The binder covers an almost entirely helical surface of the flagellar FliJ protein from Rhodospirillales. This surface joins the beginning of the target chain to a stretch much further along, and mixes hydrophobic side chains with charged and polar ones.

Target sequence: MAEGLATLVRVNEWAVDNKRRELGVLLRELNELVDKLSYLEHEVVVEQDTATNDPEEAGFLYGVYAEGVIQRRQNFDAAIRDKEAEINVARESLNEAYRTLKKFEVIRDNRDAREQKERDHIDQTELNDVGLETHWRYNSKQ

Starting binder, a 68-residue minibinder: SEFDLEELRKQVVKNLSVLAQQFRRVASSSGGLSEEGKRKAKRKLPKIRREAREALPELVEEYEEENQ

In silico complex, binder last:
């Protein structure tokens, strides 16, 4: 028989791997949002520099631009906070899957340890039987 | 190592359900497996379910040893 407890461990290992992969996707998405916000902040510096160097129309255009930046920044900040909340939930789910895997590993290891003790007992009984028979035969000839 | 048998059973059922959904997604993907690969995936899931079900007596036995 394939070891049934080993199959249960493998199912839970797969679950851990799946949760790890899901967390990886979310971390990548967070990094993309952070990169986009970083690019926006760089864009703001460039636009501010442009407005300083060309003041005729730059004041009005920068004012319109700056109001858009406030909204874009707020949108990225909200998306980042939402993604961070998703990551926290996914991290907790991964931790739960890992704890469950550990429970099945302990159950498997306990069964394996018990079976090893039983095998060792059988082997020792076989060795003792050989020793008793040899001892009996020796003493009987004397 | 104390464990709750019903909670462990629920986790196995949940994980098998998620695994079944994963196989279904792969089988329906346009860039997924060939028809032979899809058939192999469909066969793999029942085998895993059968092996997990056959392990339930061993799980019950370990629970009873823990609670003697």
């Amino acid at each position: 028989m394939a070891e049934g407890l080993a199959t249960l461990v493998r199912v839970n290992e797969w679950a851990v791997d799946n949760k790890r992969r899901e967390l990886g996707v979310l971390l990548r998405e967070l990094n993309e949002l952070v990169d986009k916000l970083s690019y926006l902040e760089h864009e703001v510096v460039v636009e501010q520099d442009t407005a300083t160097n060309d003041p005729e129309e730059a004041g009005f255009l920068y004012g319109v631009y700056a109001e858009g930046v406030i909204q874009r920044r707020q949108n990225f900040d909200a998306a980042i906070r939402d993604k961070e909340a998703e990551i926290n939930v996914a991290r907790e789910s991964l931790n739960e899957a890992y704890r469950t895997l550990k429970k099945f590993e302990v159950i498997r290891d306990n069964r394996d340890a018990r079976e090893q003790k039983e095998r060792d007992h059988i082997d020792q009984t076989e060795l003792n039987d050989v020793g008793l028979e040899t001892h009996w035969r020796y003493n009987s000839k004397q | 190592s104390e464990f709750d048998l019903e909670e462990l059973r629920k986790q196995v059922v949940k994980n098998l359900s998620v695994l079944a959904q994963q196989f279904r997604r792969v089988a329906s993907s346009s860039g997924g497996l060939s028809e032979e690969g899809k058939r192999k995936a469909k066969r793999k899931l029942p085998k895993i379910r059968r092996e997990a079900r056959e392990a339930l007596p061993e799980l019950v036995e370990e629970y009873e040893e823990e609670n003697q």

All structures and binding outcomes described here come from computational prediction rather than experiment. Each candidate is built from the current lead and compared with it. The first lead is the starting binder, which has no reliably predicted position on the target.

## Candidate 1: F3Y

F3Y renders the binder neither more nor less potent in predicted binding. It adds a hydroxyl to an aromatic ring in the binder's N-terminal loop. Neither version docks reliably, so no contacts can be compared, and F3 stays.

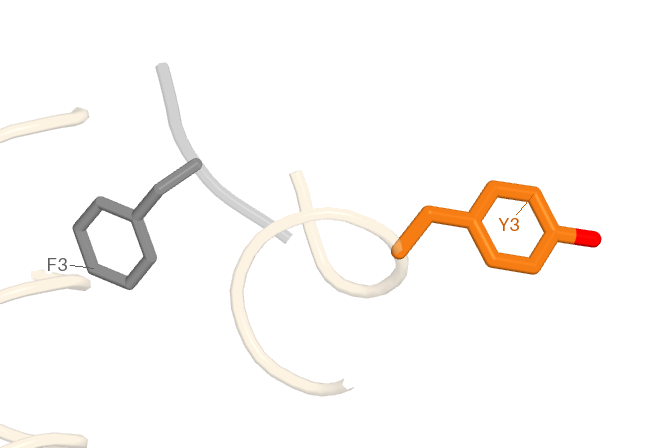
F3Y, with the old binder overlaid on the new pose and no target residue close enough to draw; close-ups show old side chains in gray, new ones in orange and target residues in blue. These views use one predicted model apiece and draw its polar contacts as dashes; the description keeps to bonds found in a majority of the models.

## Candidate 2: L8A+V12A+L16Y

In the L8A+V12A+L16Y variant, the binder's predicted hold on the target is weaker. Two hydrophobic side chains on its first helix shrink, while a third becomes aromatic. Lost packing surface may be responsible, but placement is uncertain before and after, and the substitutions cannot be judged separately. None is kept.

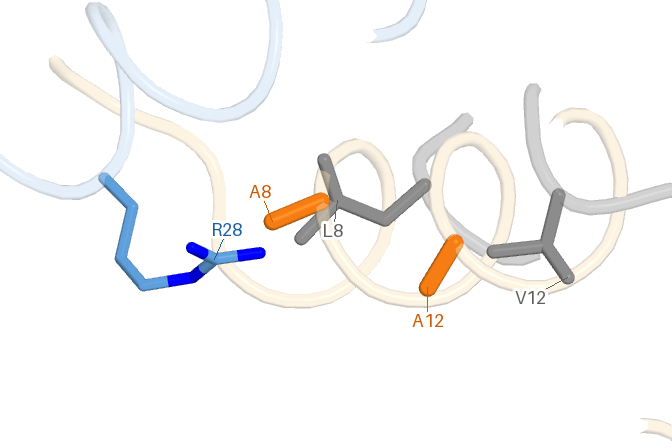
L8A and V12A, with the old binder overlaid on the new pose and target R28 drawn.

## Candidate 3: L59Y

Under L59Y, interaction with the target is predicted to be disfavoured. A larger, more polar ring replaces leucine on the binder's second helix. With neither version placed dependably, contacts offer no explanation. L59 stays.

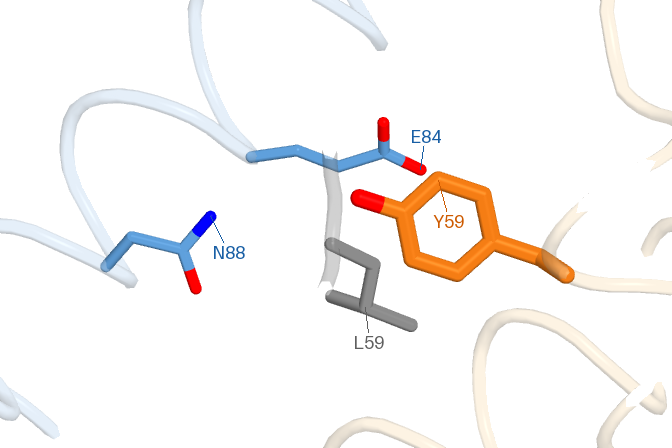
L59Y, with the old binder overlaid on the new pose and target E84 and N88 drawn.

## Candidate 4: A55G

The change is A55G, and the modelled hold on the target tightens. The binder now docks in a credible position, with G55 on its second helix grazing target G4, L5 and L8. Glycine can let helices approach closely, although such faint contacts do not establish the cause. This becomes the current lead.

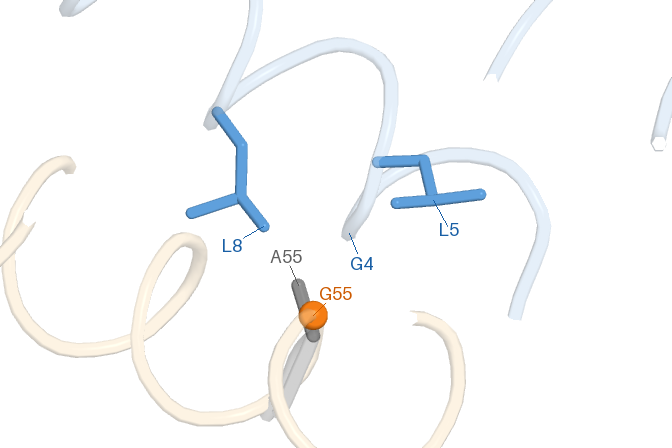
A55G beside target G4, L5 and L8.

## Candidate 5: L19M+E66L

L19M+E66L renders the binder more potent in predicted binding. On the first helix, M19 rests against target W14 as leucine did. On the second, E66 had no stable contact, whereas L66 packs against target I107 and N110. Elsewhere, binder F3 gains packing on target K103 and V106, and binder E62 hydrogen-bonds to target N110.

A leucine plausibly suits the hydrophobic I107 better than a carboxylate does, but neither substitution is tested alone. Both are carried forward.

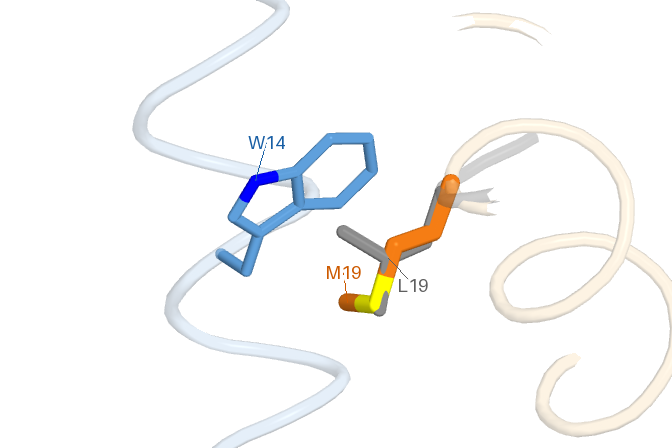
L19M beside target W14.

## Candidate 6: Q68A

In the Q68A variant, the predicted hold is essentially unchanged. The binder's last residue makes no lasting target contact in either form. Binder L59 picks up packing against target L5 without evident benefit, and Q68 stays.

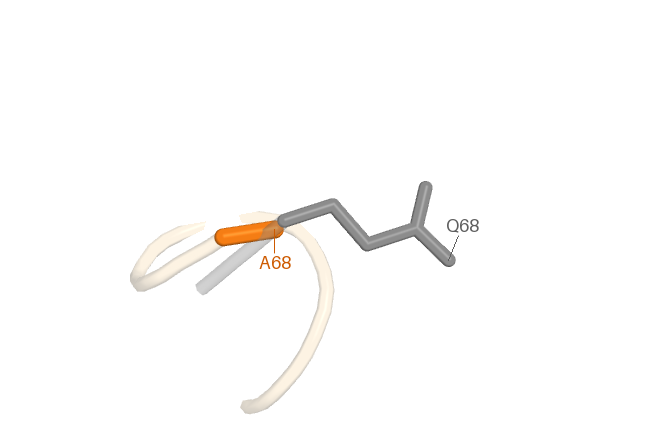
Q68A, with no target residue close enough to draw.

## Candidate 7: L56M

Under L56M, interaction is predicted to be strongly disfavoured. Binder L56, on the second helix, only brushes target L8, and with the longer, more flexible methionine the binder no longer docks reliably. So light a contact hardly explains so large a loss. The current lead stands.

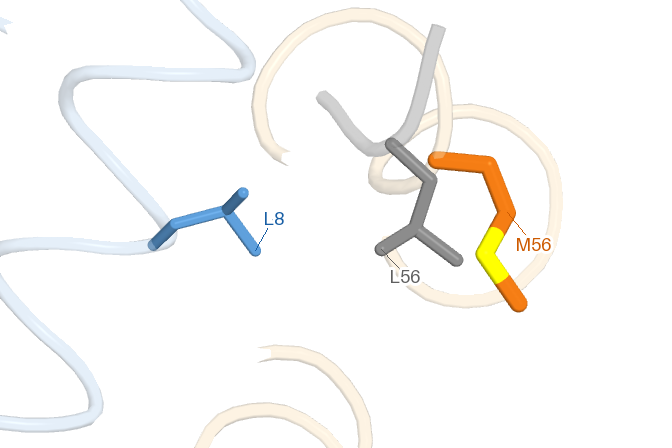
L56M, overlaid on the earlier design's pose beside target L8.

## Candidate 8: R24E

The change is R24E, and the modelled hold becomes far looser. Binder R24, on the first helix, has no persistent target contact, yet reversing its charge leaves the binder's placement uncertain. An indirect effect on the fold or overall charge is possible. R24 stays.

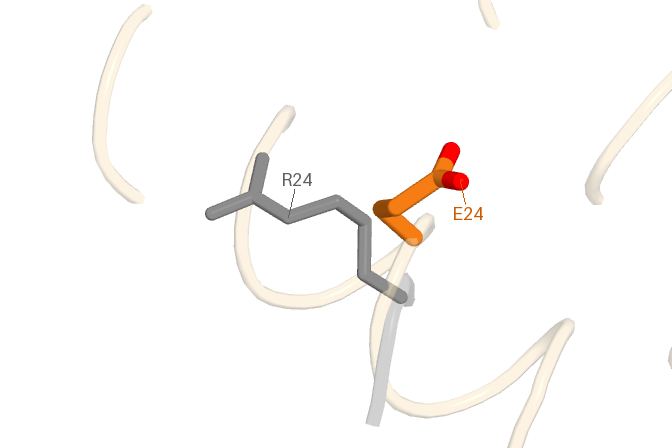
R24E, overlaid on the earlier design's pose, with no target residue close enough to draw.

## Candidate 9: S17D+S30N+L56M

S17D+S30N+L56M renders the binder more potent in predicted binding. Binder positions 17, on the first helix, and 30, in a loop, make no stable target contact before or after. M56 now packs against target L8, which leucine only brushed.

Fuller hydrophobic contact may help, but L56M alone was strongly unfavourable in the same lead. Its effect evidently depends on one or both partners, for reasons the contacts do not reveal. All three are carried forward.

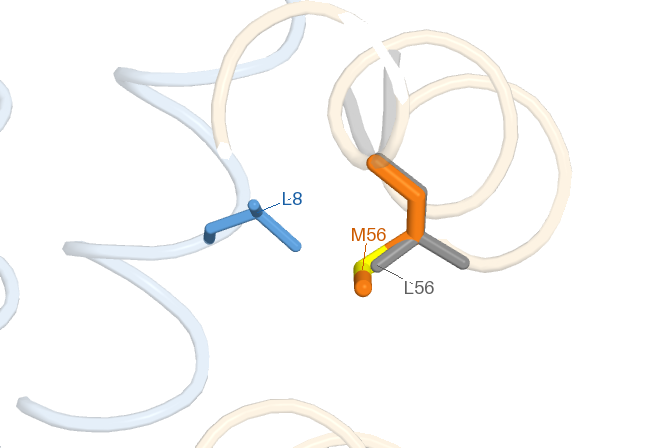
L56M beside target L8.

## Candidate 10: L8R+E51Q+E62Q

In the L8R+E51Q+E62Q variant, the predicted hold is far weaker, and no dependable docking remains. In the current lead, binder L8 packs against target K103 and F104. Binder E51 packs on and hydrogen-bonds to target T7 and forms a salt bridge with R10, although it lies near the like-charged E3. Binder E62 packs against target I107 and R111, hydrogen-bonds to N110 and forms a salt bridge with R114.

Glutamine cannot preserve those salt bridges, and arginine brings positive charge to a hydrophobic contact beside target K103. Any of these could contribute, and none is kept.

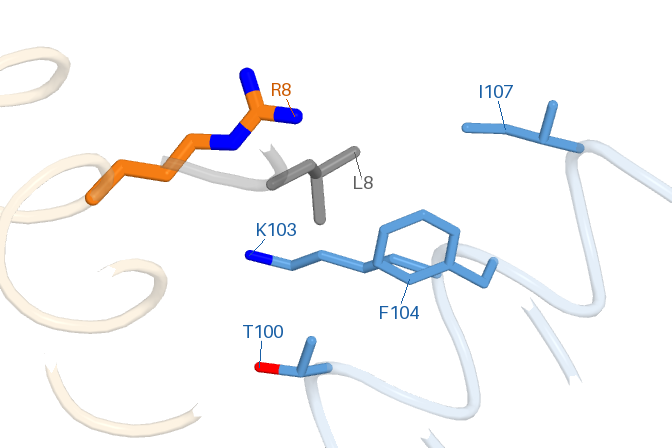
L8R, overlaid on the earlier design's pose beside target T100, K103, F104 and I107.

## Candidate 11: G31P

Under G31P, interaction is predicted to be largely unaffected. Proline restricts the backbone of the binder's connecting loop, but neither residue engages the target steadily. G31 stays.

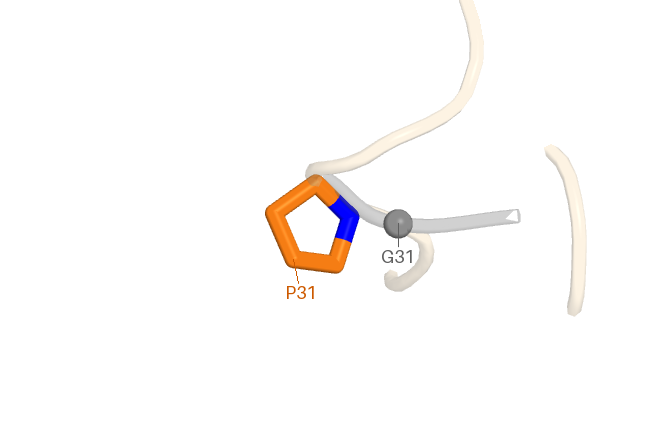
G31P, with no target residue close enough to draw.

## Candidate 12: L59I

The change is L59I, and the modelled hold loosens. Both residues pack against target L5, L8, F104 and I107, so the contacts alone do not explain the loss. Isoleucine branches nearer the backbone and is less favourable in helices. Since tyrosine also fared worse, this position may prefer leucine's particular shape. L59 stays.

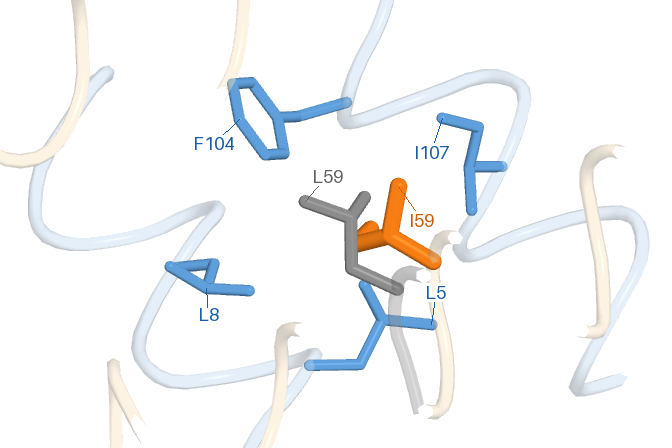
L59I among target L5, L8, F104 and I107.

## Candidate 13: P57A

P57A renders the binder more potent in predicted binding. Neither residue makes steady target contact, but alanine restores a backbone hydrogen-bond donor within the second helix, which may let that helix settle differently.

Binder Q11 gains a hydrogen bond to target E96, M56 gains packing on target F104, and L66 on target R114. Meanwhile, binder E58 loses its hydrogen bond to the backbone of target L5, and binder L59 and E62 lose packing on target L8 and I107, respectively. This becomes the current lead.

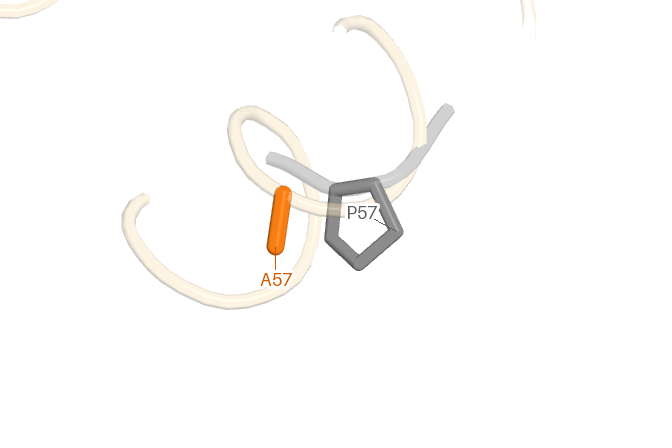
P57A, with no target residue close enough to draw.

## Candidate 14: G55A

In the G55A variant, the predicted hold is about the same. The restored methyl packs against target G4 and L8, which glycine only grazed, while binder Q11 loses its hydrogen bond to target E96 and binder L59 its packing on target F104. These shifts may offset each other. Glycine's earlier advantage thus seems to depend on the surrounding sequence. G55 stays.

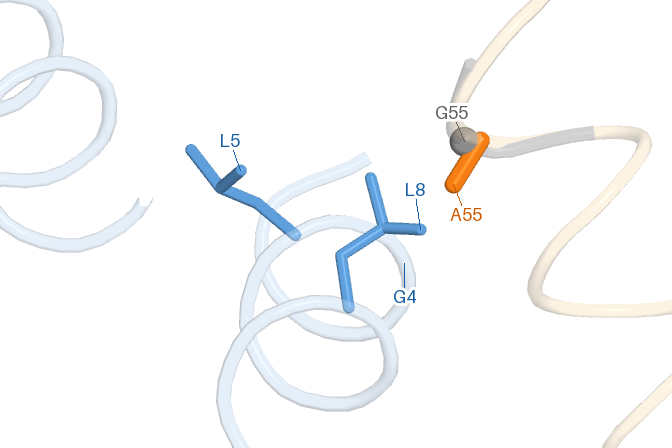
G55A beside target G4, L5 and L8.

## Candidate 15: L16K+E51L+A52E

Under L16K+E51L+A52E, interaction is predicted to be strongly disfavoured, and the binder's position becomes unreliable. Previously, binder L16 packed against target V11, E51 packed on and hydrogen-bonded to target T7, and A52 lightly touched target T7 and L8. The variant puts charges beside hydrophobic residues and removes a hydrogen-bonding side chain. Each is a plausible cost, though none is isolated, and the current lead stands.

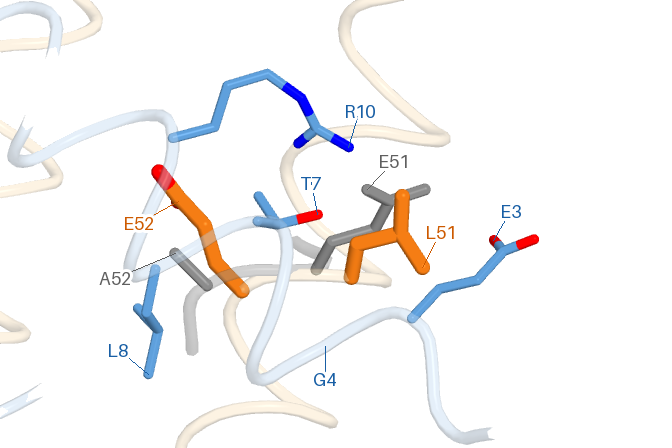
E51L and A52E, overlaid on the earlier design's pose beside target E3, G4, T7, L8 and R10.

## Candidate 16: L16V

The change is L16V, and the modelled hold is neither tighter nor looser. Valine keeps the packing against target V11, although binder Q11 no longer packs on target T100. A smaller aliphatic side chain appears sufficient here but offers no gain, so L16 stays.

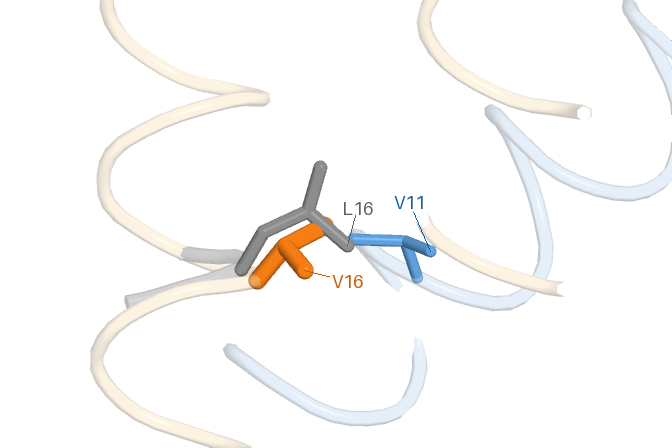
L16V beside target V11.

## Candidate 17: E58Y

E58Y renders the binder less potent in predicted binding. On the second helix, tyrosine packs against target M1, which glutamate scarcely reached. However, binder F3 loses packing on target V106, and binder L66 on target R114. Accommodating the ring at the target's terminus may shift the binder away from more useful contacts. E58 stays.

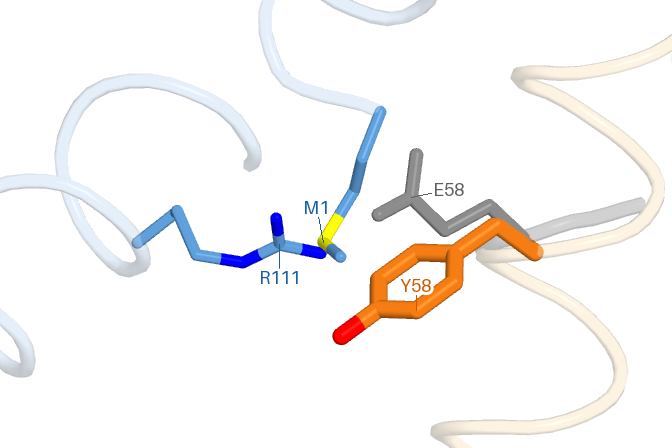
E58Y with target M1 and R111.

## What the predictions favour

The best design is candidate 13, which carries S17D+L19M+S30N+A55G+L56M+P57A+E66L. It is predicted to bind far better than the starting binder, with a confidently modelled interface.

Final binder: SEFDLEELRKQVVKNLDVMAQQFRRVASSNGGLSEEGKRKAKRKLPKIRREAREGMAELVEEYEELNQ

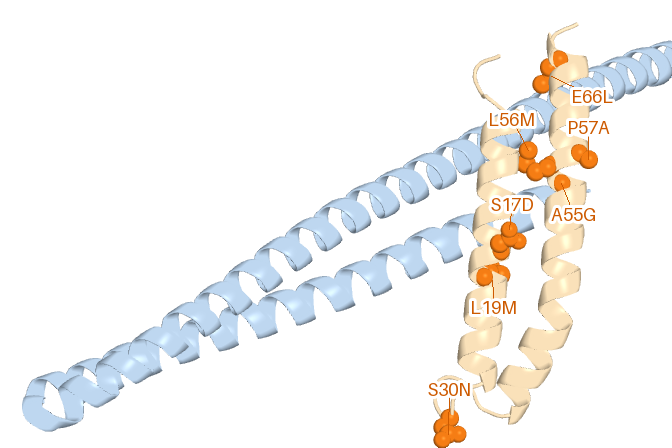
The final complex, with the target in pale blue, the binder in pale orange and side chains that differ from the start as orange spheres.

The predictions favour a hydrophobic centre, in which binder L8, V12, M56 and L59 gather around target F104 and reach its neighbours L5, L8, K103 and I107. Position 59 does best with leucine, while methionine at 56 is favoured only in combination. Binder F3 covers target K103, V106 and I107, and binder L66 lies against target R114. An aliphatic residue at binder position 16 meets target V11, while binder V18, M19 and Q22 pack against target W14.

Polar partners surround this centre. Binder Q11, N15 and E51 hydrogen-bond to target E96, N12 and T7, respectively, and binder E62 forms salt bridges with target R111 and R114. The second helix fares well with a small residue at 55 and with alanine in place of proline at 57.

The predictions argue against tyrosine at binder position 58, isoleucine or tyrosine at 59, and glutamate at 24. More tentatively, since the evidence comes from combined substitutions, they discourage placing charges at binder positions 8, 16 and 52 or removing the carboxylates at 51 and 62.